# Fitting a nanobody to a bacterial metallopeptidase domain

A surface that mixes hydrophobic side chains with charged ones poses a chemical problem: a binder must cover the nonpolar patches without leaving nearby charges stripped of water and unpaired. The site considered here, on a bacterial metallopeptidase domain-containing protein, was such a surface, formed largely by helices and a loop. Every structure and binding outcome below was computed, and none was measured.

Target sequence: MAPPVDPPAFVNIGGKRIPVVVVDAMPGRLAEYDPEKRKIKILRELLQDKQVFRDTLVHEVIHCALDLAGISFNTSGVLSEKIEEQVVTAVETLAAPAIIRVWRI

Starting nanobody: EVQLVESGGGLVQTGGSLRLSCTASGSISNFDLMGWYRQVPGTQYELVAGIFITGTTKYEDSVKGRFTISRDNAKNTLYLQMNSLKPEDTGMYYCAGADSPTYRFSWGQGTQVTVSS

Co-folded model of the target and the binder:
Amino acid sequence: MAPPVDPPAFVNIGGKRIPVVVVDAMPGRLAEYDPEKRKIKILRELLQDKQVFRDTLVHEVIHCALDLAGISFNTSGVLSEKIEEQVVTAVETLAAPAIIRVWRI
Amino acid sequence: EVQLVESGGGLVQTGGSLRLSCTASGSISNFDLMGWYRQVPGTQYELVAGIFITGTTKYEDSVKGRFTISRDNAKNTLYLQMNSLKPEDTGMYYCAGADSPTYRFSWGQGTQVTVSS
Repeated sequence: MAPPVDPPAFVNIGGKRIPVVVVDAMPGRLAEYDPEKRKIKILRELLQDKQVFRDTLVHEVIHCALDLAGISFNTSGVLSEKIEEQVVTAVETLAAPAIIRVWRI
Repeated sequence: EVQLVESGGGLVQTGGSLRLSCTASGSISNFDLMGWYRQVPGTQYELVAGIFITGTTKYEDSVKGRFTISRDNAKNTLYLQMNSLKPEDTGMYYCAGADSPTYRFSWGQGTQVTVSS
């Protein structure tokens, strides 16, 4: 069995330190970004799979970026909830791998 | 929204076996994590056994070597083979899963497992 992921205590997003909190129970989601407290919560089970952990964390980082930009559904309503999830999913699945590869050039 | 329905619970004596099934109303192939959770009285839900989209499995320490999780994507069904059952395995067992686009859990209604001494 592969070793569990060692999660970061925080991630820097737009110059802000956003805590990453591992929780033992979250019956609604694998992870969530809390705009009121500006933190990301991730379910402990995800530490067992590096790929799922990374993809899920990236998903929440993008939600945080939209919140900090002032366009998130929960912040301003510029994006509807449905459209926001579509944007986050598109960036996560289509753009993020390319961005990582570009940064490594 | 995918609906999950559990079956296979029941009463069994210590040392016995049960096989739980969880049938989904739609595809489970995109679930990042599917698993079996149980509620222990006075506590929150605990993951008993999980299987990730990558094939990685996770078992709670007390069930390792006795329980086996598997899934059949063609039948949209998740299984938990429970062997060498002990009274402390007694509880309500829930099938749950979360897909990648939403990361939201879908939960079944639960199936009771009771292990008598």

Residues are numbered sequentially along each chain, not by an antibody scheme. Each step made one edit to the reference, the best design up to that point.

## Step 1: position 101

The edit P to R at position 101, in CDR3, had a strongly negative predicted effect. The proline's backbone had hydrogen-bonded to target T89, but the variant could not be placed reliably. Proline is compact and restricts the backbone, so a long, flexible arginine may have unsettled the loop.

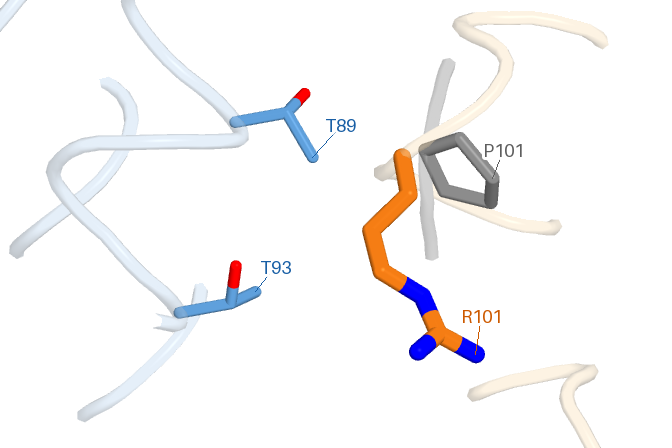
P to R at position 101 near target T89 and T93, with the old side chain gray, the new one orange and target residues blue. Only one of the repeated predictions is pictured each time, with dashes for its possible hydrogen bonds; the text counts only contacts that most of the models share.

## Step 2: position 105

Changing F to D at position 105 was predicted to be highly deleterious. This CDR3 phenylalanine had rested against target P27, G28, R29, L30 and L43, with a backbone hydrogen bond to G28. No dependable binding geometry remained, probably because a small carboxylate could not replace a ring on this largely nonpolar patch.

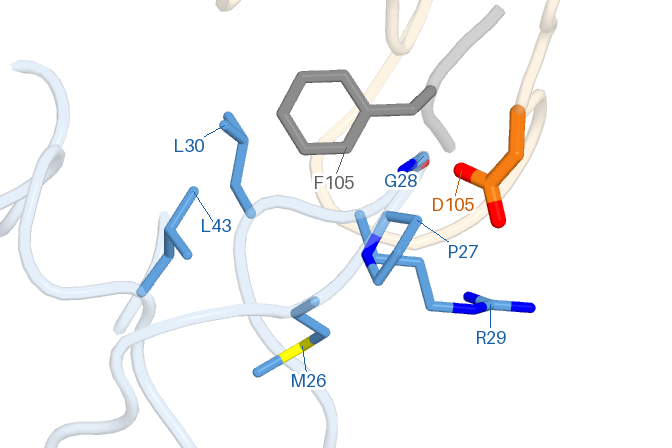
F to D at position 105, beside target M26 to L30 and L43.

## Step 3: position 56

With T to Y at position 56, the design came out far behind in the prediction. The binder's threonine, in CDR2, had touched and hydrogen-bonded to target D49. The variant's placement was uncertain. Tyrosine also has a hydroxyl, but holds it much farther from the backbone, perhaps too far to keep that bond.

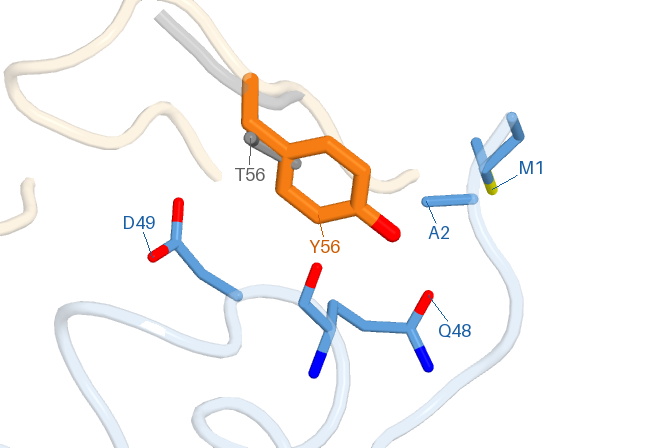
T to Y at position 56, laid onto the reference pose near target Q48 and D49.

## Step 4: position 105

Replacing F with Y at position 105 was expected to reduce affinity sharply. Although the ring was retained, the model no longer settled on a binding mode. Taken with the aspartate result, this suggested that the patch around target P27, L30 and L43 had little room or tolerance for a polar group, even one hydroxyl.

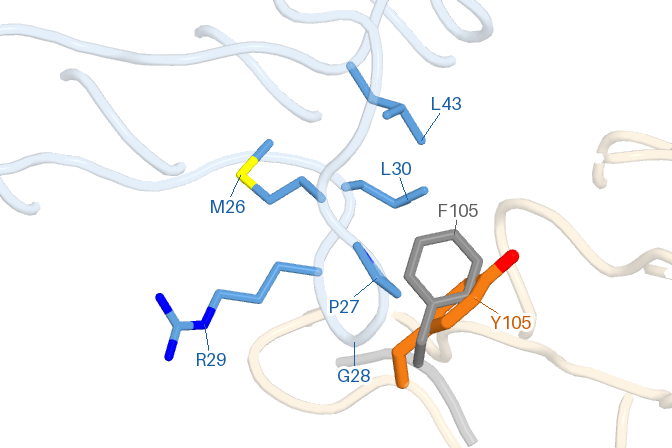
F to Y at position 105, with target M26 to L30 and L43.

## Step 5: position 33

The modelled interface deteriorated severely on changing L to A at position 33. This CDR1 leucine had lain against target L30, and the alanine variant had no trustworthy pose. Trimming the side chain to a methyl group probably left a gap in the hydrophobic cover over that residue.

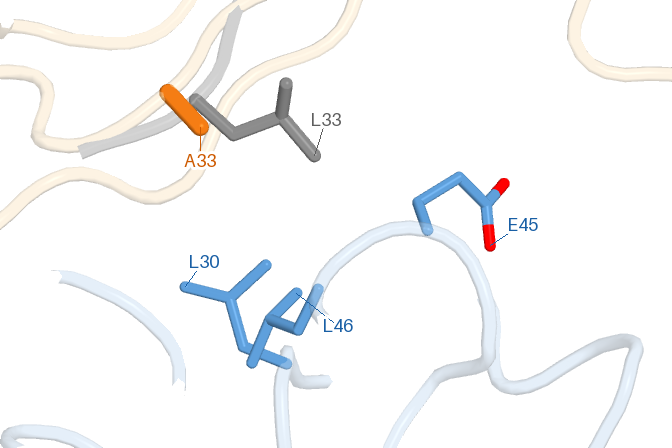
L to A at position 33, overlaid on the reference pose with target L30, E45 and L46.

## Step 6: position 32

The edit D to A at position 32, in CDR1, came out ahead in the prediction and was carried into the reference. Both side chains only grazed target L30 and V52, so the contacts did not explain the gain. One possibility is that alanine avoided the cost of partly desolvating a carboxylate beside nonpolar residues.

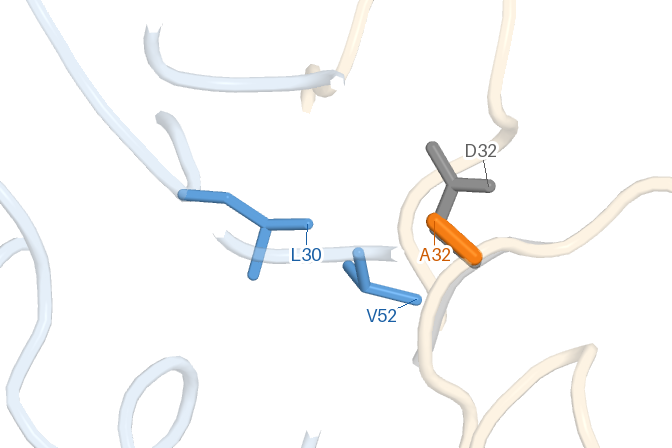
D to A at position 32, near target L30 and V52.

## Step 7: position 52

Changing F to L at position 52 had a large negative predicted effect. The CDR2 ring had spanned target L46, Q48, D49 and V52, whereas the leucine variant could not be positioned with confidence. Leucine is also hydrophobic, so the loss pointed toward a need for the ring's size or flat shape.

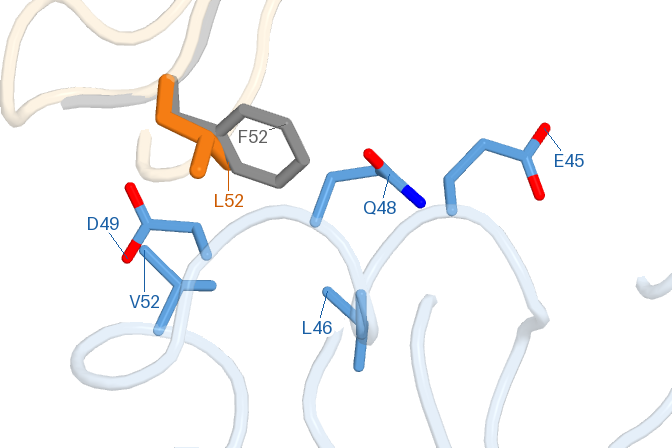
F to L at position 52, superimposed on the reference pose among target E45, L46, Q48, D49 and V52.

## Step 8: position 58

The edit K to R at position 58, in CDR2, was predicted to be deleterious. Both residues were positively charged and both lay against target Q48, leaving no obvious explanation in the contacts. The broader guanidinium group may have been harder to accommodate.

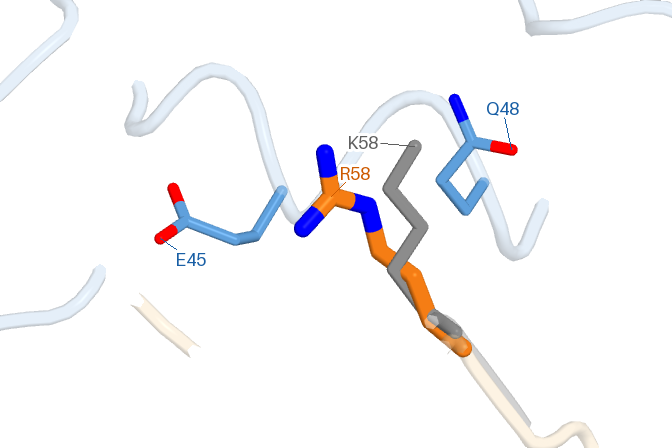
K to R at position 58, next to target E45 and Q48.

## Step 9: position 104

Exchanging R for E at position 104 was expected to enhance affinity. The CDR3 arginine had formed a salt bridge with target E81, but also pressed against target R29, a like charge. Glutamate gave up the E81 pairing and formed a salt bridge with R29 instead. Binder F52 also gained contact with target E45, and binder Y103 with target D55.

Turning repulsion into attraction probably outweighed the lost pairing. The reference now carried both A32 and E104.

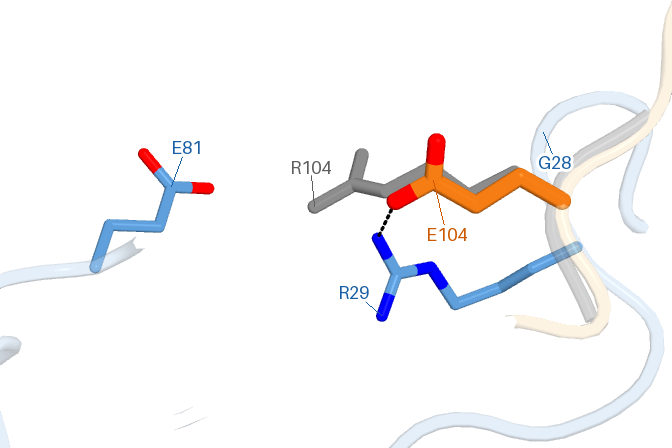
R to E at position 104, with target G28, R29 and E81.

## Step 10: position 101

On this reference, P to R at position 101 came out far behind in the prediction. The proline had contacted target T89 and made a backbone hydrogen bond to target H59. Arginine stayed against T89, but its backbone bonded to T89 instead of H59. The contacts of binder F52 with target E45 and binder Y103 with target D55 disappeared. As in step 1, the proline's small size or rigidity seemed to matter.

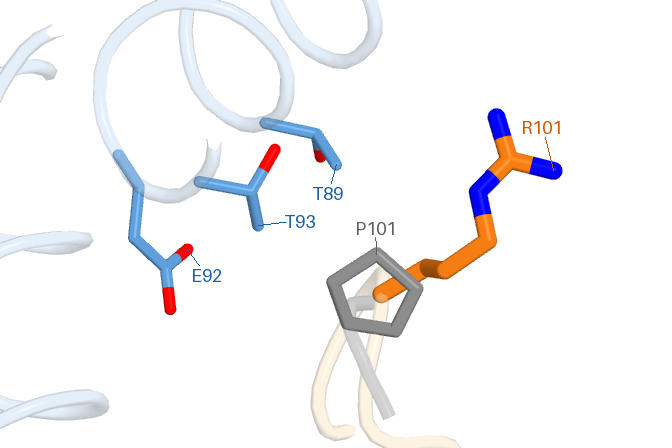
P to R at position 101, beside target T89, E92 and T93.

## Step 11: position 58

The edit K to L at position 58 was predicted to be neutral, and lysine was retained. Lysine had reached target E45 and Q48, while leucine touched only Q48. A positive charge therefore seemed unnecessary here. The same F52 and Y103 contacts were lost as in step 10, this time without apparent cost, so their loss alone was unlikely to explain that result.

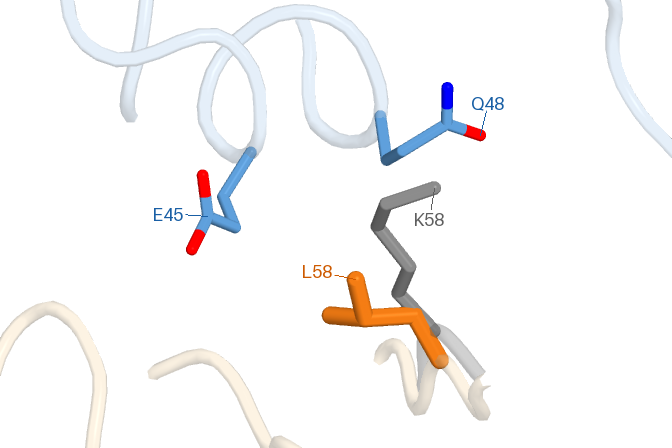
K to L at position 58, near target E45 and Q48.

## Step 12: position 52

Applied to the current reference, F to L at position 52 made the modelled interface deteriorate greatly. The ring had covered target E45, L46, Q48, D49 and V52, and without it the pose was again unreliable. The charge pair at position 104 apparently could not compensate for this packing.

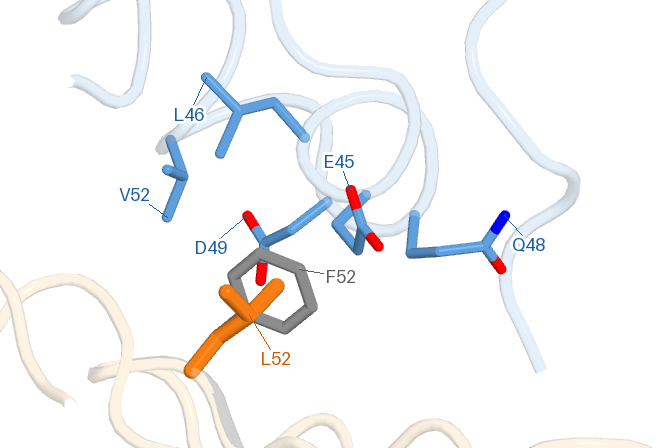
F to L at position 52, with target E45, L46, Q48, D49 and V52.

## Step 13: position 53

For I to L at position 53, the predicted effect was negative. Either isomer only brushed target V52, although binder Y103 lost contact with target D55. The contacts offered little explanation, but isoleucine's branching near the backbone may have helped to shape CDR2.

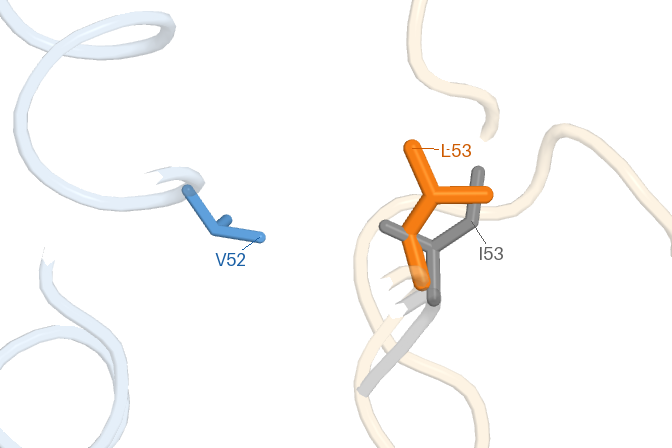
I to L at position 53, near target V52.

## Step 14: position 54

Changing T to Y at position 54 was expected to reduce affinity substantially. This CDR2 threonine had hydrogen-bonded to target D49 and fitted against both D49 and Q51. The variant gave no convincing pose. As at binder position 56, a hydroxyl on a long aromatic side chain seemed a poor substitute for one near the backbone.

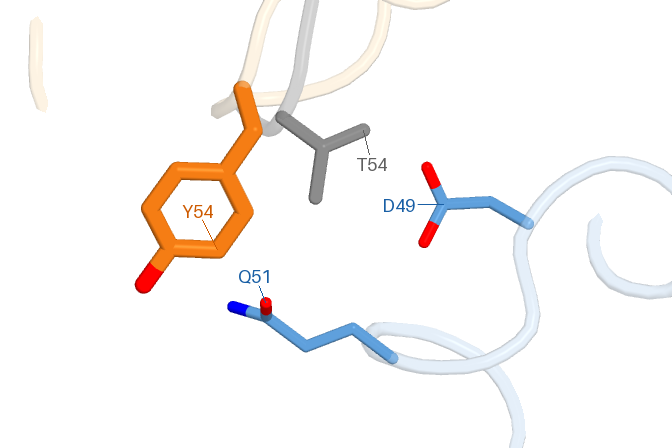
T to Y at position 54, laid onto the reference pose beside target D49 and Q51.

## Step 15: position 52

The edit F to I at position 52 was predicted to be strongly deleterious. Like leucine, isoleucine left the binder's placement in doubt. Neither branched side chain seemed able to reproduce the ring's broad coverage of the target between E45 and V52.

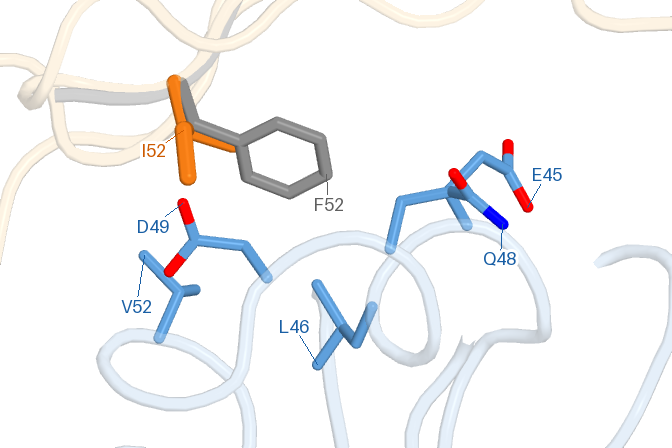
F to I at position 52, overlaid on the reference pose among target E45, L46, Q48, D49 and V52.

## Step 16: position 102

With T to S at position 102, the modelled interface was essentially unchanged, and threonine stayed. This CDR3 residue had made only glancing contact with target H59 and E85, and serine added an equally faint touch on R29. The threonine's methyl group evidently contributed little.

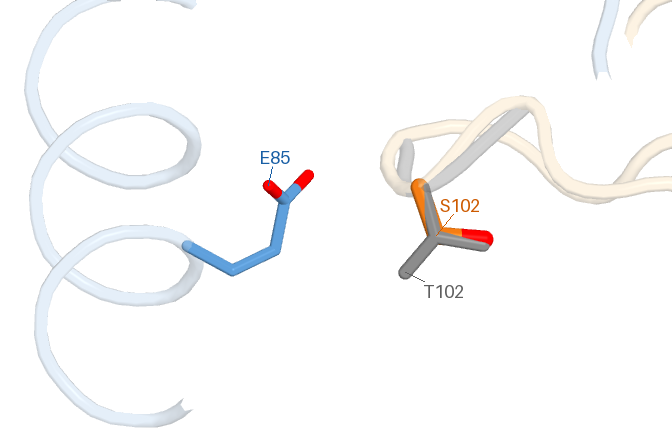
T to S at position 102, near target E85.

## Step 17: position 54

The design with T to M at position 54 came out far behind in the prediction, and its pose was uncertain. Methionine is flexible but has no hydroxyl to donate a hydrogen bond to target D49. Flexibility apparently did not make up for the added length and missing donor.

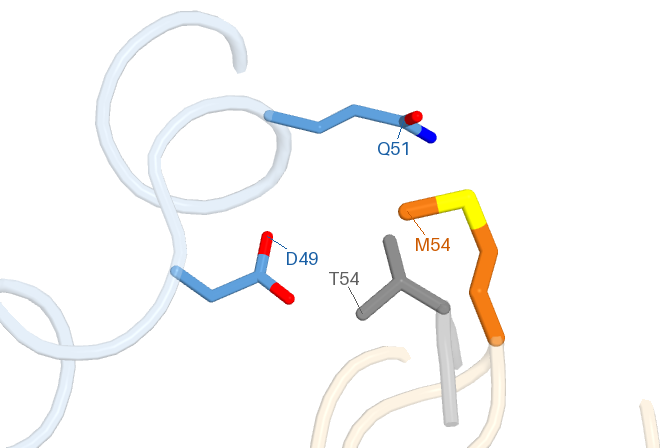
T to M at position 54, superimposed on the reference pose with target D49 and Q51.

## Step 18: position 54

Changing T to L at position 54 had a strongly negative predicted effect, with no reliable complex emerging. Tyrosine, methionine and leucine were all larger than threonine, and all lacked its closely held hydroxyl. These variants could not distinguish crowding from loss of the bond to target D49.

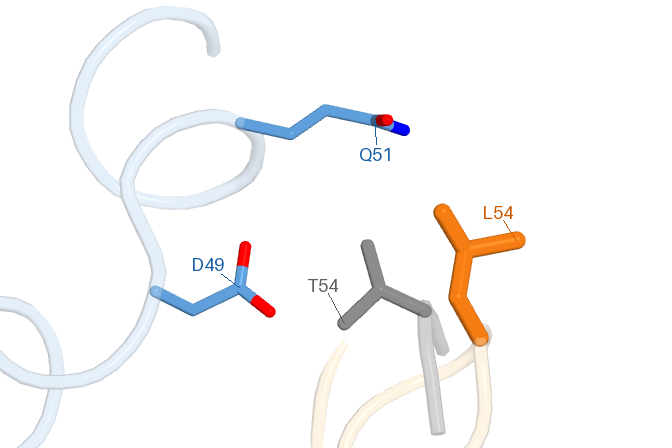
T to L at position 54, laid onto the reference pose near target D49 and Q51.

## Step 19: position 104

The modelled interface deteriorated sharply with E to Y at position 104. Tyrosine still lay against target R29, but the salt bridge was gone, as were the contacts of binder F52 with target E45 and binder Y103 with target D55. Packing alone seemed insufficient: glutamate had paired with R29 and the original arginine with target E81, whereas tyrosine formed neither salt bridge.

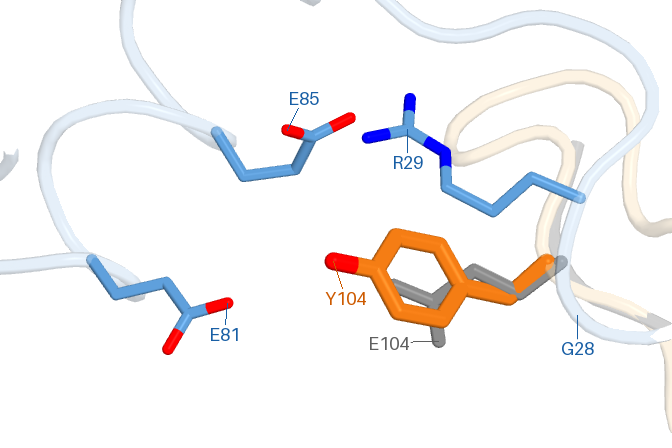
E to Y at position 104, with target G28, R29, E81 and E85.

## What the predictions favor

The best design was the one from step 9, combining D to A at position 32 with R to E at position 104. It came out far ahead of the starting nanobody in the prediction, although confidence in its modelled interface was only moderate.

Final nanobody: EVQLVESGGGLVQTGGSLRLSCTASGSISNFALMGWYRQVPGTQYELVAGIFITGTTKYEDSVKGRFTISRDNAKNTLYLQMNSLKPEDTGMYYCAGADSPTYEFSWGQGTQVTVSS

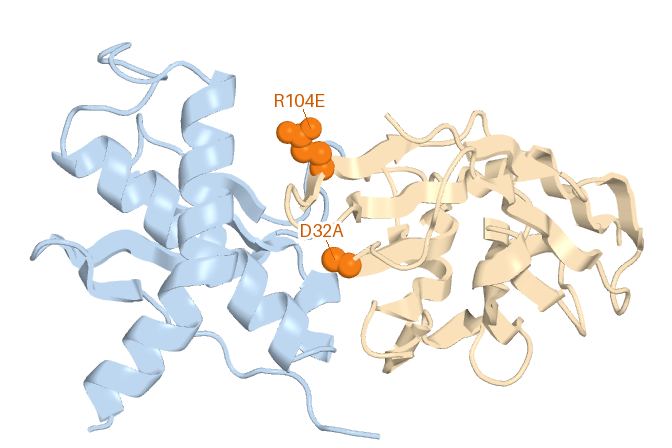
The whole final complex, with the target pale blue, the binder pale orange and the side chains that differ from the start as orange spheres.

The predictions favored hydrophobic cover on two patches. Binder F105 and L33 covered the region around target L30, while binder F52 lay across target L46 and V52. Both ring positions preferred phenylalanine to every replacement tried.

Polar groups were favored where they had a partner: threonines at binder positions 54 and 56 for target D49, and glutamate at 104 for target R29. Binder Y103 hydrogen-bonded to target E92 and the backbone of L30, and binder W107 to the backbone of target P27, but neither was edited, so their importance remained untested. Proline was preferred to arginine at binder position 101, alanine to aspartate at 32, and isoleucine to leucine at 53. Position 58 tolerated leucine but fared worse with arginine, and 102 tolerated serine.

On these predictions, a binder should avoid bulky replacements beside target D49, polar groups at position 105, smaller side chains at 33 and 52, and a positive or merely aromatic residue facing target R29.